The starting design was a 123-residue nanobody directed at a DUF2059 domain-containing protein from Gammaproteobacteria. All structures and binding outcomes described here came from computational prediction rather than measurement.

Target sequence: MKPAASSLRWWLALALALVCMHAAAREPSDADIEKLLAASRAQSMLSALIPQMEAMQRQQFEQVMSGKDLTAEQRQEVERIQAKTSEIVRRSLSWEEMRPLYIDVYKKTFTRDDVRAITKFYESSAGKSLLDKTPLLMQNLMAAVQLKMGPMLEELQAEIQAASEQPAPAPPVSPPQKRRKR

Starting nanobody sequence: QVQLVESGGGLVQAGGSLRLSCAASGATSSLIHMTWFRQAPGKEREFVAAVYLSDGTTTYLPSVKGRFTISRDNAKNTVYLQMSSLKPEDTAVYYCGGFGPSSTGGGGFAWYWGQGTQVTVSS

This is the structural model for those sequences.
């Protein structure tokens, strides 16, 4: 074995080991991710989503039931359905069930350097301010969306009313074609 | 995406029985409950019965309790409505609905509907 060939194999093995070691050093550890999840208040943010999810499912159900003329007995059954659905939502979104999914998704999404840099951000004064204000931001965004949707629904109803003044009423705007919604 | 197909409607004499079927296909594992609704001519849609897919819990419109039974066969992804002691007042189009997370993203919920099946109860 020539000294140059032996040296080349050794340097190639070292370079491969450095590449493998560099690649391994780029993956975040579970400990790195746990620190990021704590700094970003992931558990609290998940828990804050549950009332929003419950409100959204309640709104969807009310639209289906037409809502206006429920008897007391029908209202009681609607409340039983809503309570049962809320229980399922809360259980499915528990931190115990969601934490392993968070760790797996974060490992697949971020490098080790990413996780450490983002953790440092959330521990900074700017990061803490963002975290403190995010619940209010989400409330304000939801309110703005609702305000915007009100005029859209009024426009749609006006278009439907205008169409019903014709000899053959047009279908509701929602099923014109399968391609897209307006 | 969830697709629902109803079957089993028809014409029956008062006091008779029918079994409606609702076959679900697609992303059915995410559904929370499946529900039967009905709408009679000139009337608003009303809830009839629901079954929760996680534990089999059922609920009923008070006027159909004891006459109608909702059940499911998870192996076939099918929900049934067994209707007995049928009355002319039960005449309606019966719709199967599924409720669960929306497939369009954004973290919302959606209803999925079948086309409906006509039930006519003659006196």
């Amino acid at each position: 074995m020539k000294p140059a060939a032996s040296s080349l194999r050794w340097w190639l093995a070292l370079a491969l080991a450095l590449v493998c070691m560099h690649a391994a050093a780029r993956e975040p550890s579970d400990a790195d991710i746990e620190k990021l999840l704590a700094a970003s208040r992931a558990q609290s943010m998940l828990s804050a989503l549950i009332p929003q999810m419950e409100a959204m499912q309640r709104q969807q159900f009310e639209q289906v039931m037409s809502g206006k003329d429920l008897t007391a007995e029908q209202r009681q059954e609607v409340e039983r359905i809503q309570a049962k659905t809320s229980e399922i939502v809360r259980r499915s979104l528990s931190w115990e069930e969601m934490r392993p999914l968070y760790i797996d998704v974060y490992k697949k999404t971020f490098t080790r350097d990413d996780v450490r840099a983002i953790t440092k951000f959330y521990e900074s004064s700017a990061g803490k301010s963002l975290l403190d204000k995010t619940p209010l931001l989400m409330q304000n965004l939801m309110a703005a969306v609702q305000l915007k949707m009100g005029p859209m629904l009024e426009e749609l109803q006006a278009e439907i009313q205008a169409a019903s003044e014709q000899p053959a009423p047009a279908p509701p705007v929602s099923p014109p074609q399968k391609r897209r919604k307006r | 995406q969830v697709q629902l197909v109803e079957s089993g409607g028809g014409l029956v004499q008062a006091g008779g029985s029918l079994r409606l079927s609702c076959a679900a296909s697609g992303a059915t594992s995410s559904l929370i409950h499946m529900t039967w609704f009905r709408q009679a001519p000139g009337k608003e849609r009303e809830f009839v019965a629901a079954v929760y897919l996680s534990d089999g819990t059922t609920t009923y419109l008070p006027s159909v309790k004891g006459r109608f039974t909702i059940s499911r066969d998870n192996a076939k992804n099918t929900v049934y409505l067994q209707m007995s002691s049928l009355k002319p007042e039960d005449t309606a189009v019966y719709y199967c609905g599924g409720f669960g997370p929306s497939s369009t993203g954004g973290g919302g919920f959606a209803w999925y509907w079948g086309q409906g099946t006509q039930v006519t109860v003659s006196s």

Numbering runs sequentially along each chain, without an antibody scheme. The nanobody lay across a largely helical surface spanning target residues M53 to V89. Its CDR3 residues F99, F109 and W111 covered the region from target M53 to V64, while CDR2 faced target E77 to I88. Framework residues F37 and F47 met target M65. All substitutions were in the nanobody, and the parent in each round was the best design up to that point.

The first round tested S29G, at a CDR1 serine with no stable target contact. Benchmarked against the parent, the variant ranked about equally for predicted binding. Glycine made no lasting contact either, and the substitution was not kept.

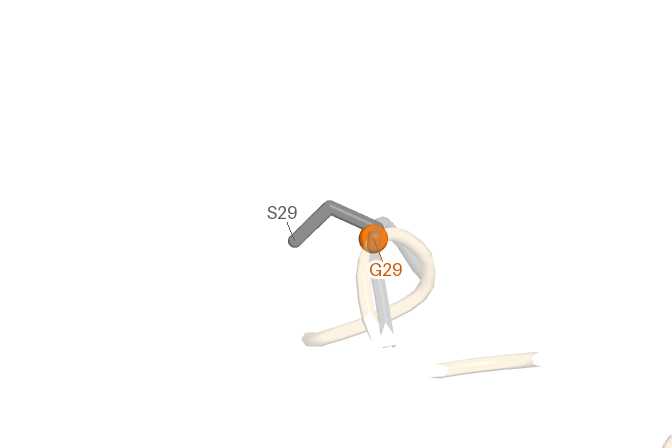
S29G, with no target residue near enough to draw; close-ups show old side chains in gray, new ones in orange and target residues in blue. These views use one predicted model apiece and draw its polar contacts as dashes; a bond that most other predictions lack is treated as absent in the text.

T57I replaced a CDR2 threonine that grazed target K84. The prediction left the binder much less able to bind. No reliable pose emerged, and so faint an original contact does little to explain the loss.

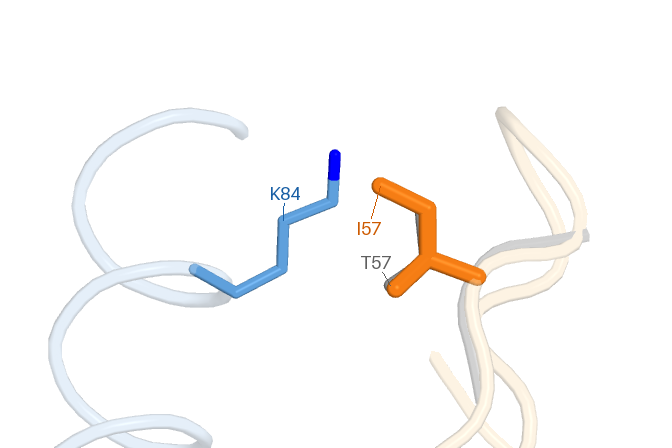
T57I beside target K84.

S54T added a methyl group to a CDR2 serine that brushed target I88. Predicted affinity decreased, and the variant could not be placed with confidence. The contacts offered no clear cause.

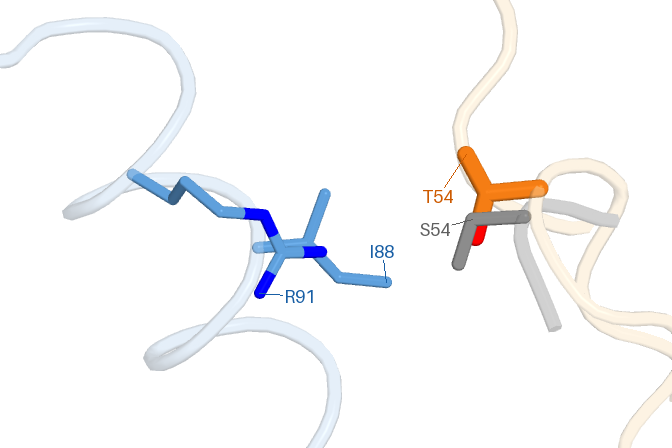
S54T near target I88 and R91.

D55V+F109I altered both a CDR2 salt bridge to target K84 and a CDR3 ring resting against target M53, M56, Q57 and V89. The pair ranked far below the parent for predicted binding, with no dependable pose. Losing the charge, the ring or both could have been responsible.

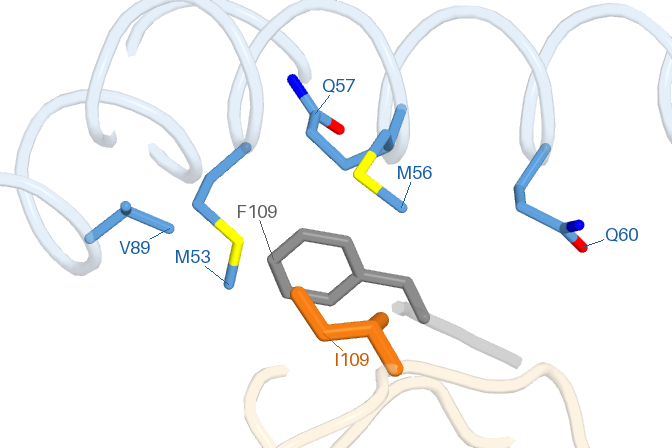
F109I with target M53, M56, Q57, Q60 and V89.

W111F changed a CDR3 tryptophan that lay against target F61 and V64 and hydrogen-bonded to the backbone of Q60. The variant was expected to bind less well, and its placement was uncertain. Phenylalanine is smaller and lacks the indole NH, which probably cost both surface and the hydrogen bond.

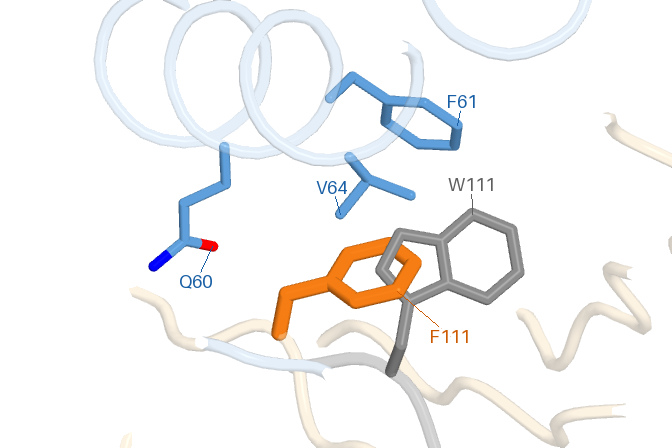
W111F with target Q60, F61 and V64.

P101F replaced a CDR3 proline that had no persistent target contact. Computed affinity increased. The new ring reached target M53, S92 and L93, and plausibly helped by covering a mostly nonpolar patch. Elsewhere, nanobody R45 gained a hydrogen bond to the target's V64 backbone, while T59 lost its bond to target E77 and I32 left target T85. This variant became the parent.

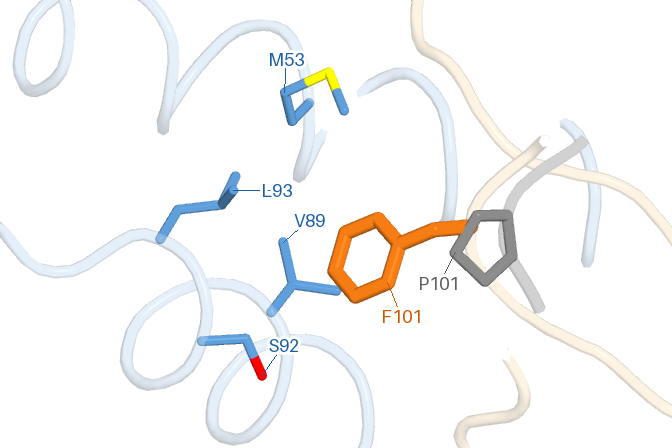
P101F with target M53, V89, S92 and L93.

T57D+W111F changed a threonine now resting against target K84, along with the tryptophan covering target Q60, F61 and V64. Against the new parent, it ranked far lower for predicted binding and had no credible pose. W111F had been unfavorable alone in the earlier parent, and an acid near K84 evidently brought no rescue.

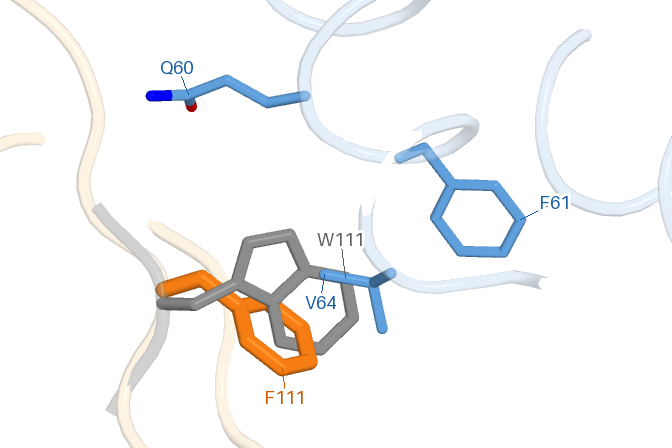
W111F with target Q60, F61 and V64.

F109K put a charge in place of the ring contacting target M53, M56, Q57 and V89. The binder was predicted to be much less able to bind, and no pose was trustworthy. Burying a lysine among methionines and valine would probably be costly, and neither lysine nor the earlier isoleucine offers a flat aromatic face.

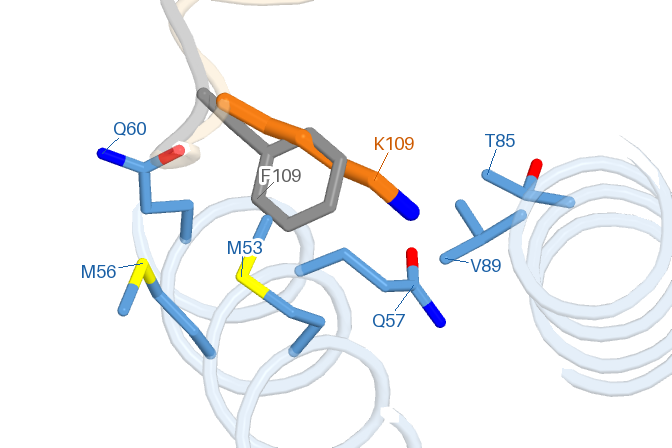
F109K with target M53, M56, Q57 and V89.

D55Y replaced the aspartate paired with target K84. Modelled affinity fell sharply, leaving no well-defined pose. Tyrosine, like the valine tried before, cannot form a salt bridge, which suggests that the negative charge mattered.

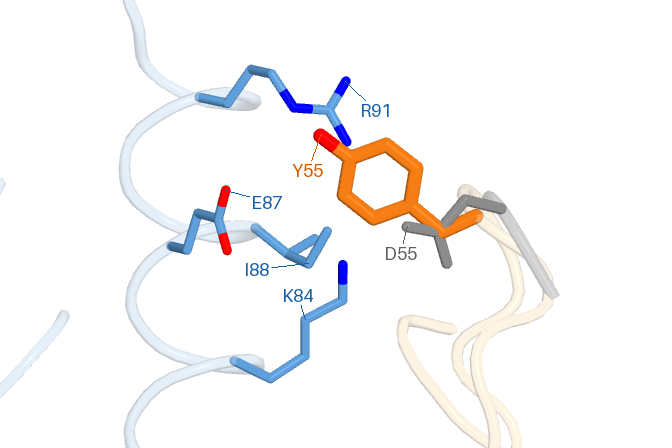
D55Y near target K84, E87, I88 and R91.

H33F+G107S changed a CDR1 histidine that skimmed target F61 and T85 and a CDR3 glycine with no regular contact. The variant ranked above the parent for predicted binding. F33 settled against target F61 and I81, and S107 lightly met target M56 and Q60, although nanobody F109 lost a backbone hydrogen bond to Q60. A nonpolar ring suits those neighbors of F33, but neither substitution could be credited separately. Both were carried forward.

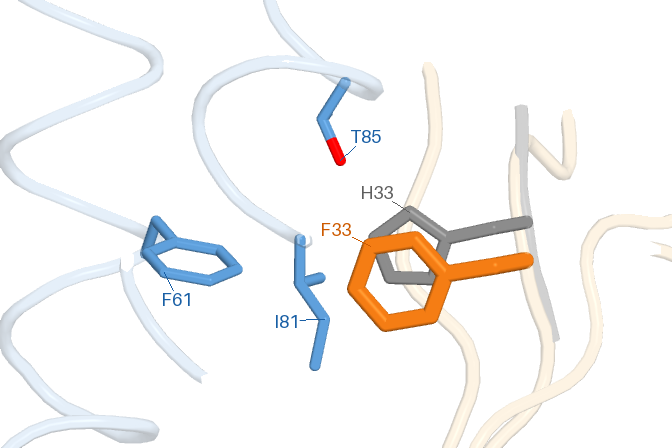
H33F with target F61, I81 and T85.

Y52F removed the hydroxyl from a CDR2 tyrosine that lay against target K84 and I88 and hydrogen-bonded to T85 and the I81 backbone. The prediction left the binder better able to bind. Phenylalanine nestled against the same target residues, and nanobody F109 gained contact with target Q60, while R45 lost its hold on target V64. The hydroxyl's bonds may not have repaid the cost of removing it from water. The variant became the parent.

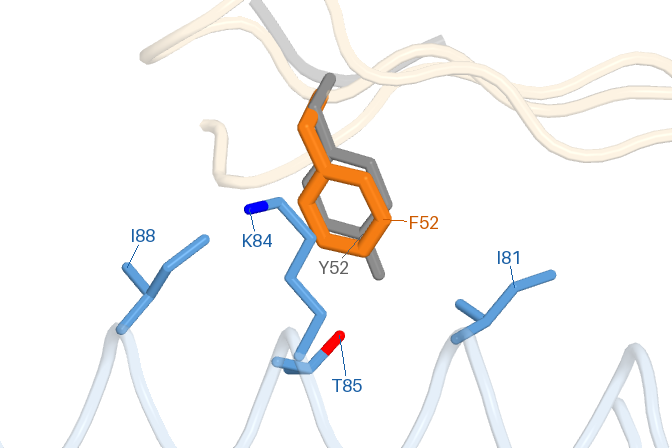
Y52F with target I81, K84, T85 and I88.

F52H exchanged that ring, seated among target I81, K84, T85 and I88, for an imidazole. Predicted affinity dropped steeply, and no convincing pose was found. Histidine is smaller and more polar, so this result and Y52F both pointed to a site preferring a nonpolar ring.

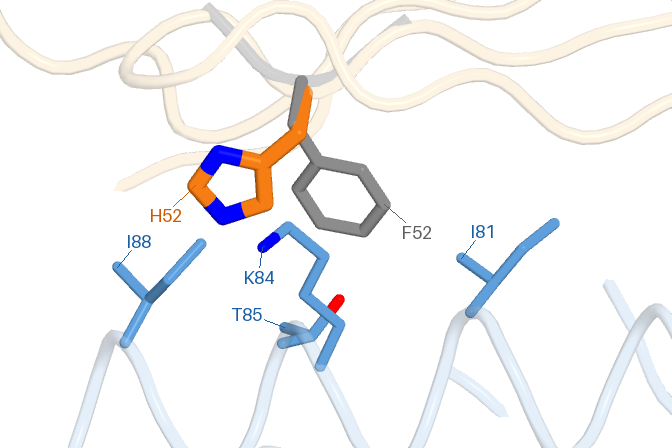
F52H with target I81, K84, T85 and I88.

F99L replaced a CDR3 ring touching target Q57, Q60, F61 and T85. The variant ranked far behind the parent for predicted binding and could not be reliably positioned. Leucine kept the hydrophobicity, so the ring's shape and reach may have been what counted.

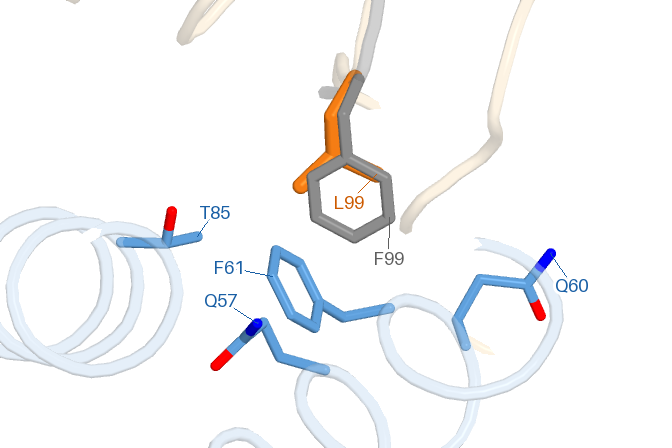
F99L with target Q57, Q60, F61 and T85.

T104V swapped a hydroxyl for a methyl at a CDR3 position with no sustained target contact. The binder was expected to bind much less well. Valine made no stable contact either, but nanobody S107 lost a hydrogen bond to target Q60, and F109 lost touch with the same residue. An indirect change in loop shape is a possible cause.

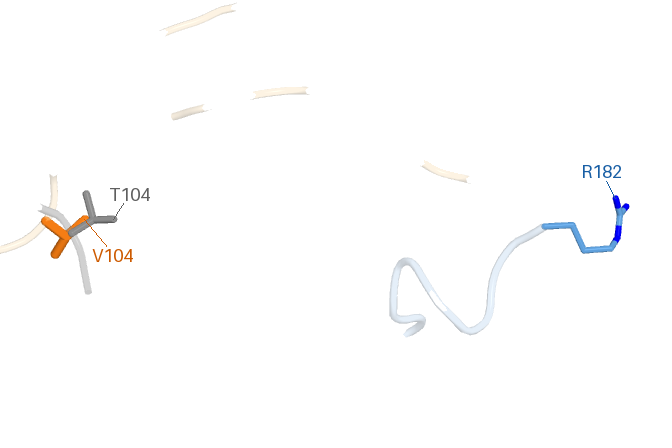
T104V with target R182.

W111L replaced the tryptophan that now covered target F61, V64 and M65 and bonded to the Q60 backbone. Computed affinity decreased. Leucine reached only V64. Nanobody F33 picked up target M65, but F37 left target V64 and framework K65 lost a salt bridge to target E77. As with W111F, a smaller side chain without a hydrogen-bond donor seemed a poor substitute.

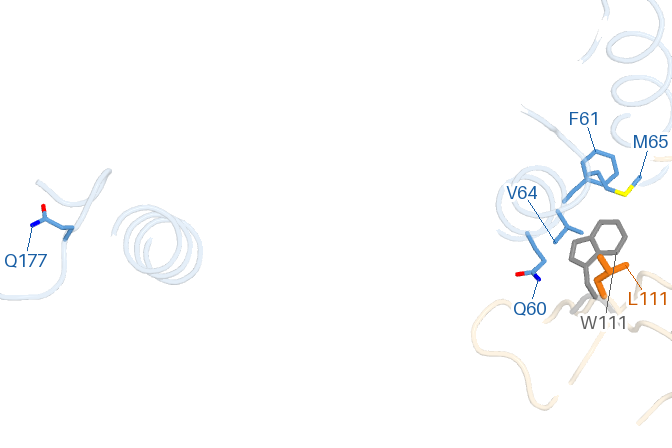
W111L with target Q60, F61, V64 and M65.

T59N changed a CDR2 threonine lying against target E77 and I81. Compared with the parent, it ranked much lower for predicted binding, with no secure pose. Asparagine is more polar and lacks the methyl group that may have suited I81.

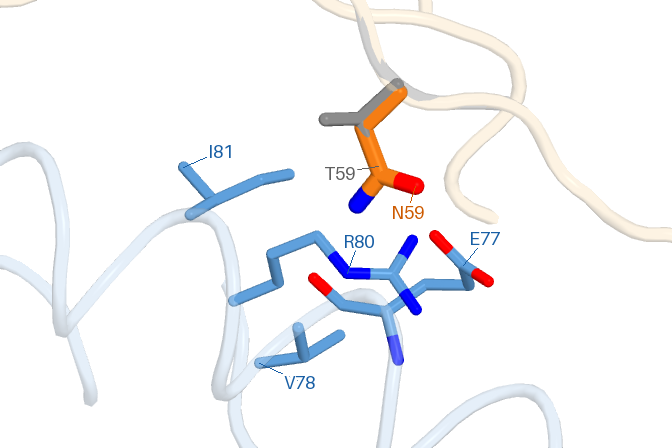
T59N with target E77, V78, R80 and I81.

S54V+F99S altered the serine at the edge of target I88 and the ring against target Q57, Q60, F61 and T85. The binder was predicted to be less able to bind. V54 made fuller contact with I88, but S99 only brushed Q60, and nanobody S107 lost its bond to that residue. Removing the ring probably hurt, though the contacts did not settle why this pair suffered less than F99L alone.

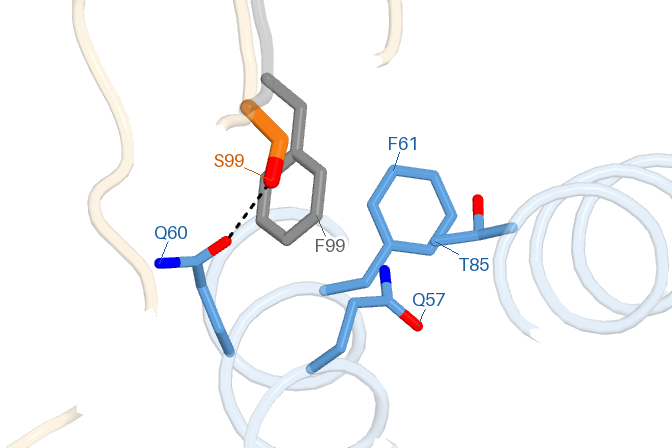
F99S with target Q57, Q60, F61 and T85.

F33M replaced the CDR1 ring against target F61 and I81. Modelled affinity decreased greatly. Methionine touched the same residues, but the pose shifted, and nanobody T59 and K65 both lost contact with target E77. A rigid ring may have held the orientation better than a flexible chain.

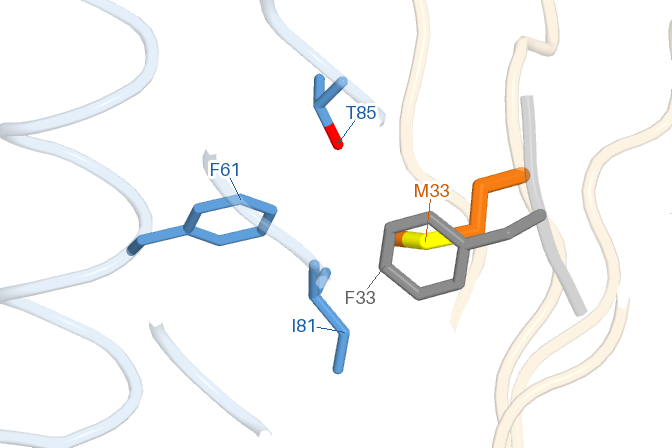
F33M with target F61, I81 and T85.

The best design overall was H33F+Y52F+P101F+G107S. It ranked far above the start for predicted binding, with a moderately confident interface.

Final nanobody sequence: QVQLVESGGGLVQAGGSLRLSCAASGATSSLIFMTWFRQAPGKEREFVAAVFLSDGTTTYLPSVKGRFTISRDNAKNTVYLQMSSLKPEDTAVYYCGGFGFSSTGGSGFAWYWGQGTQVTVSS

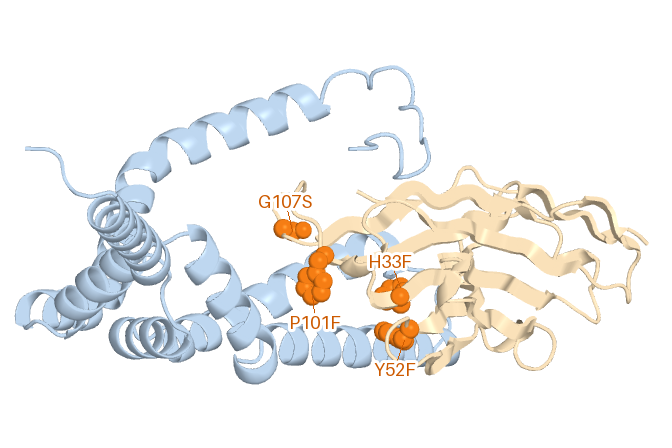
The final complex, with the target in pale blue, the nanobody in pale orange and side chains differing from the start as orange spheres.

The predictions favored broad aromatic coverage of this target's helices. Phenylalanine suited nanobody position 33 against target F61 and I81, position 52 against I81 through I88, position 99 beside Q57, Q60 and F61, position 101 near V89 and S92, and position 109 against M53, M56 and V89. Position 111 did best with tryptophan, which covered target F61, V64 and M65 while bonding to the Q60 backbone. Among polar residues, the predictions favored keeping D55 opposite target K84, T59 beside target E77 and I81, and the small S54 and T57. They disfavored replacing the rings with aliphatic, polar or charged side chains, removing the charge at 55, and putting valine at 104, even though that position had no stable contact with the target.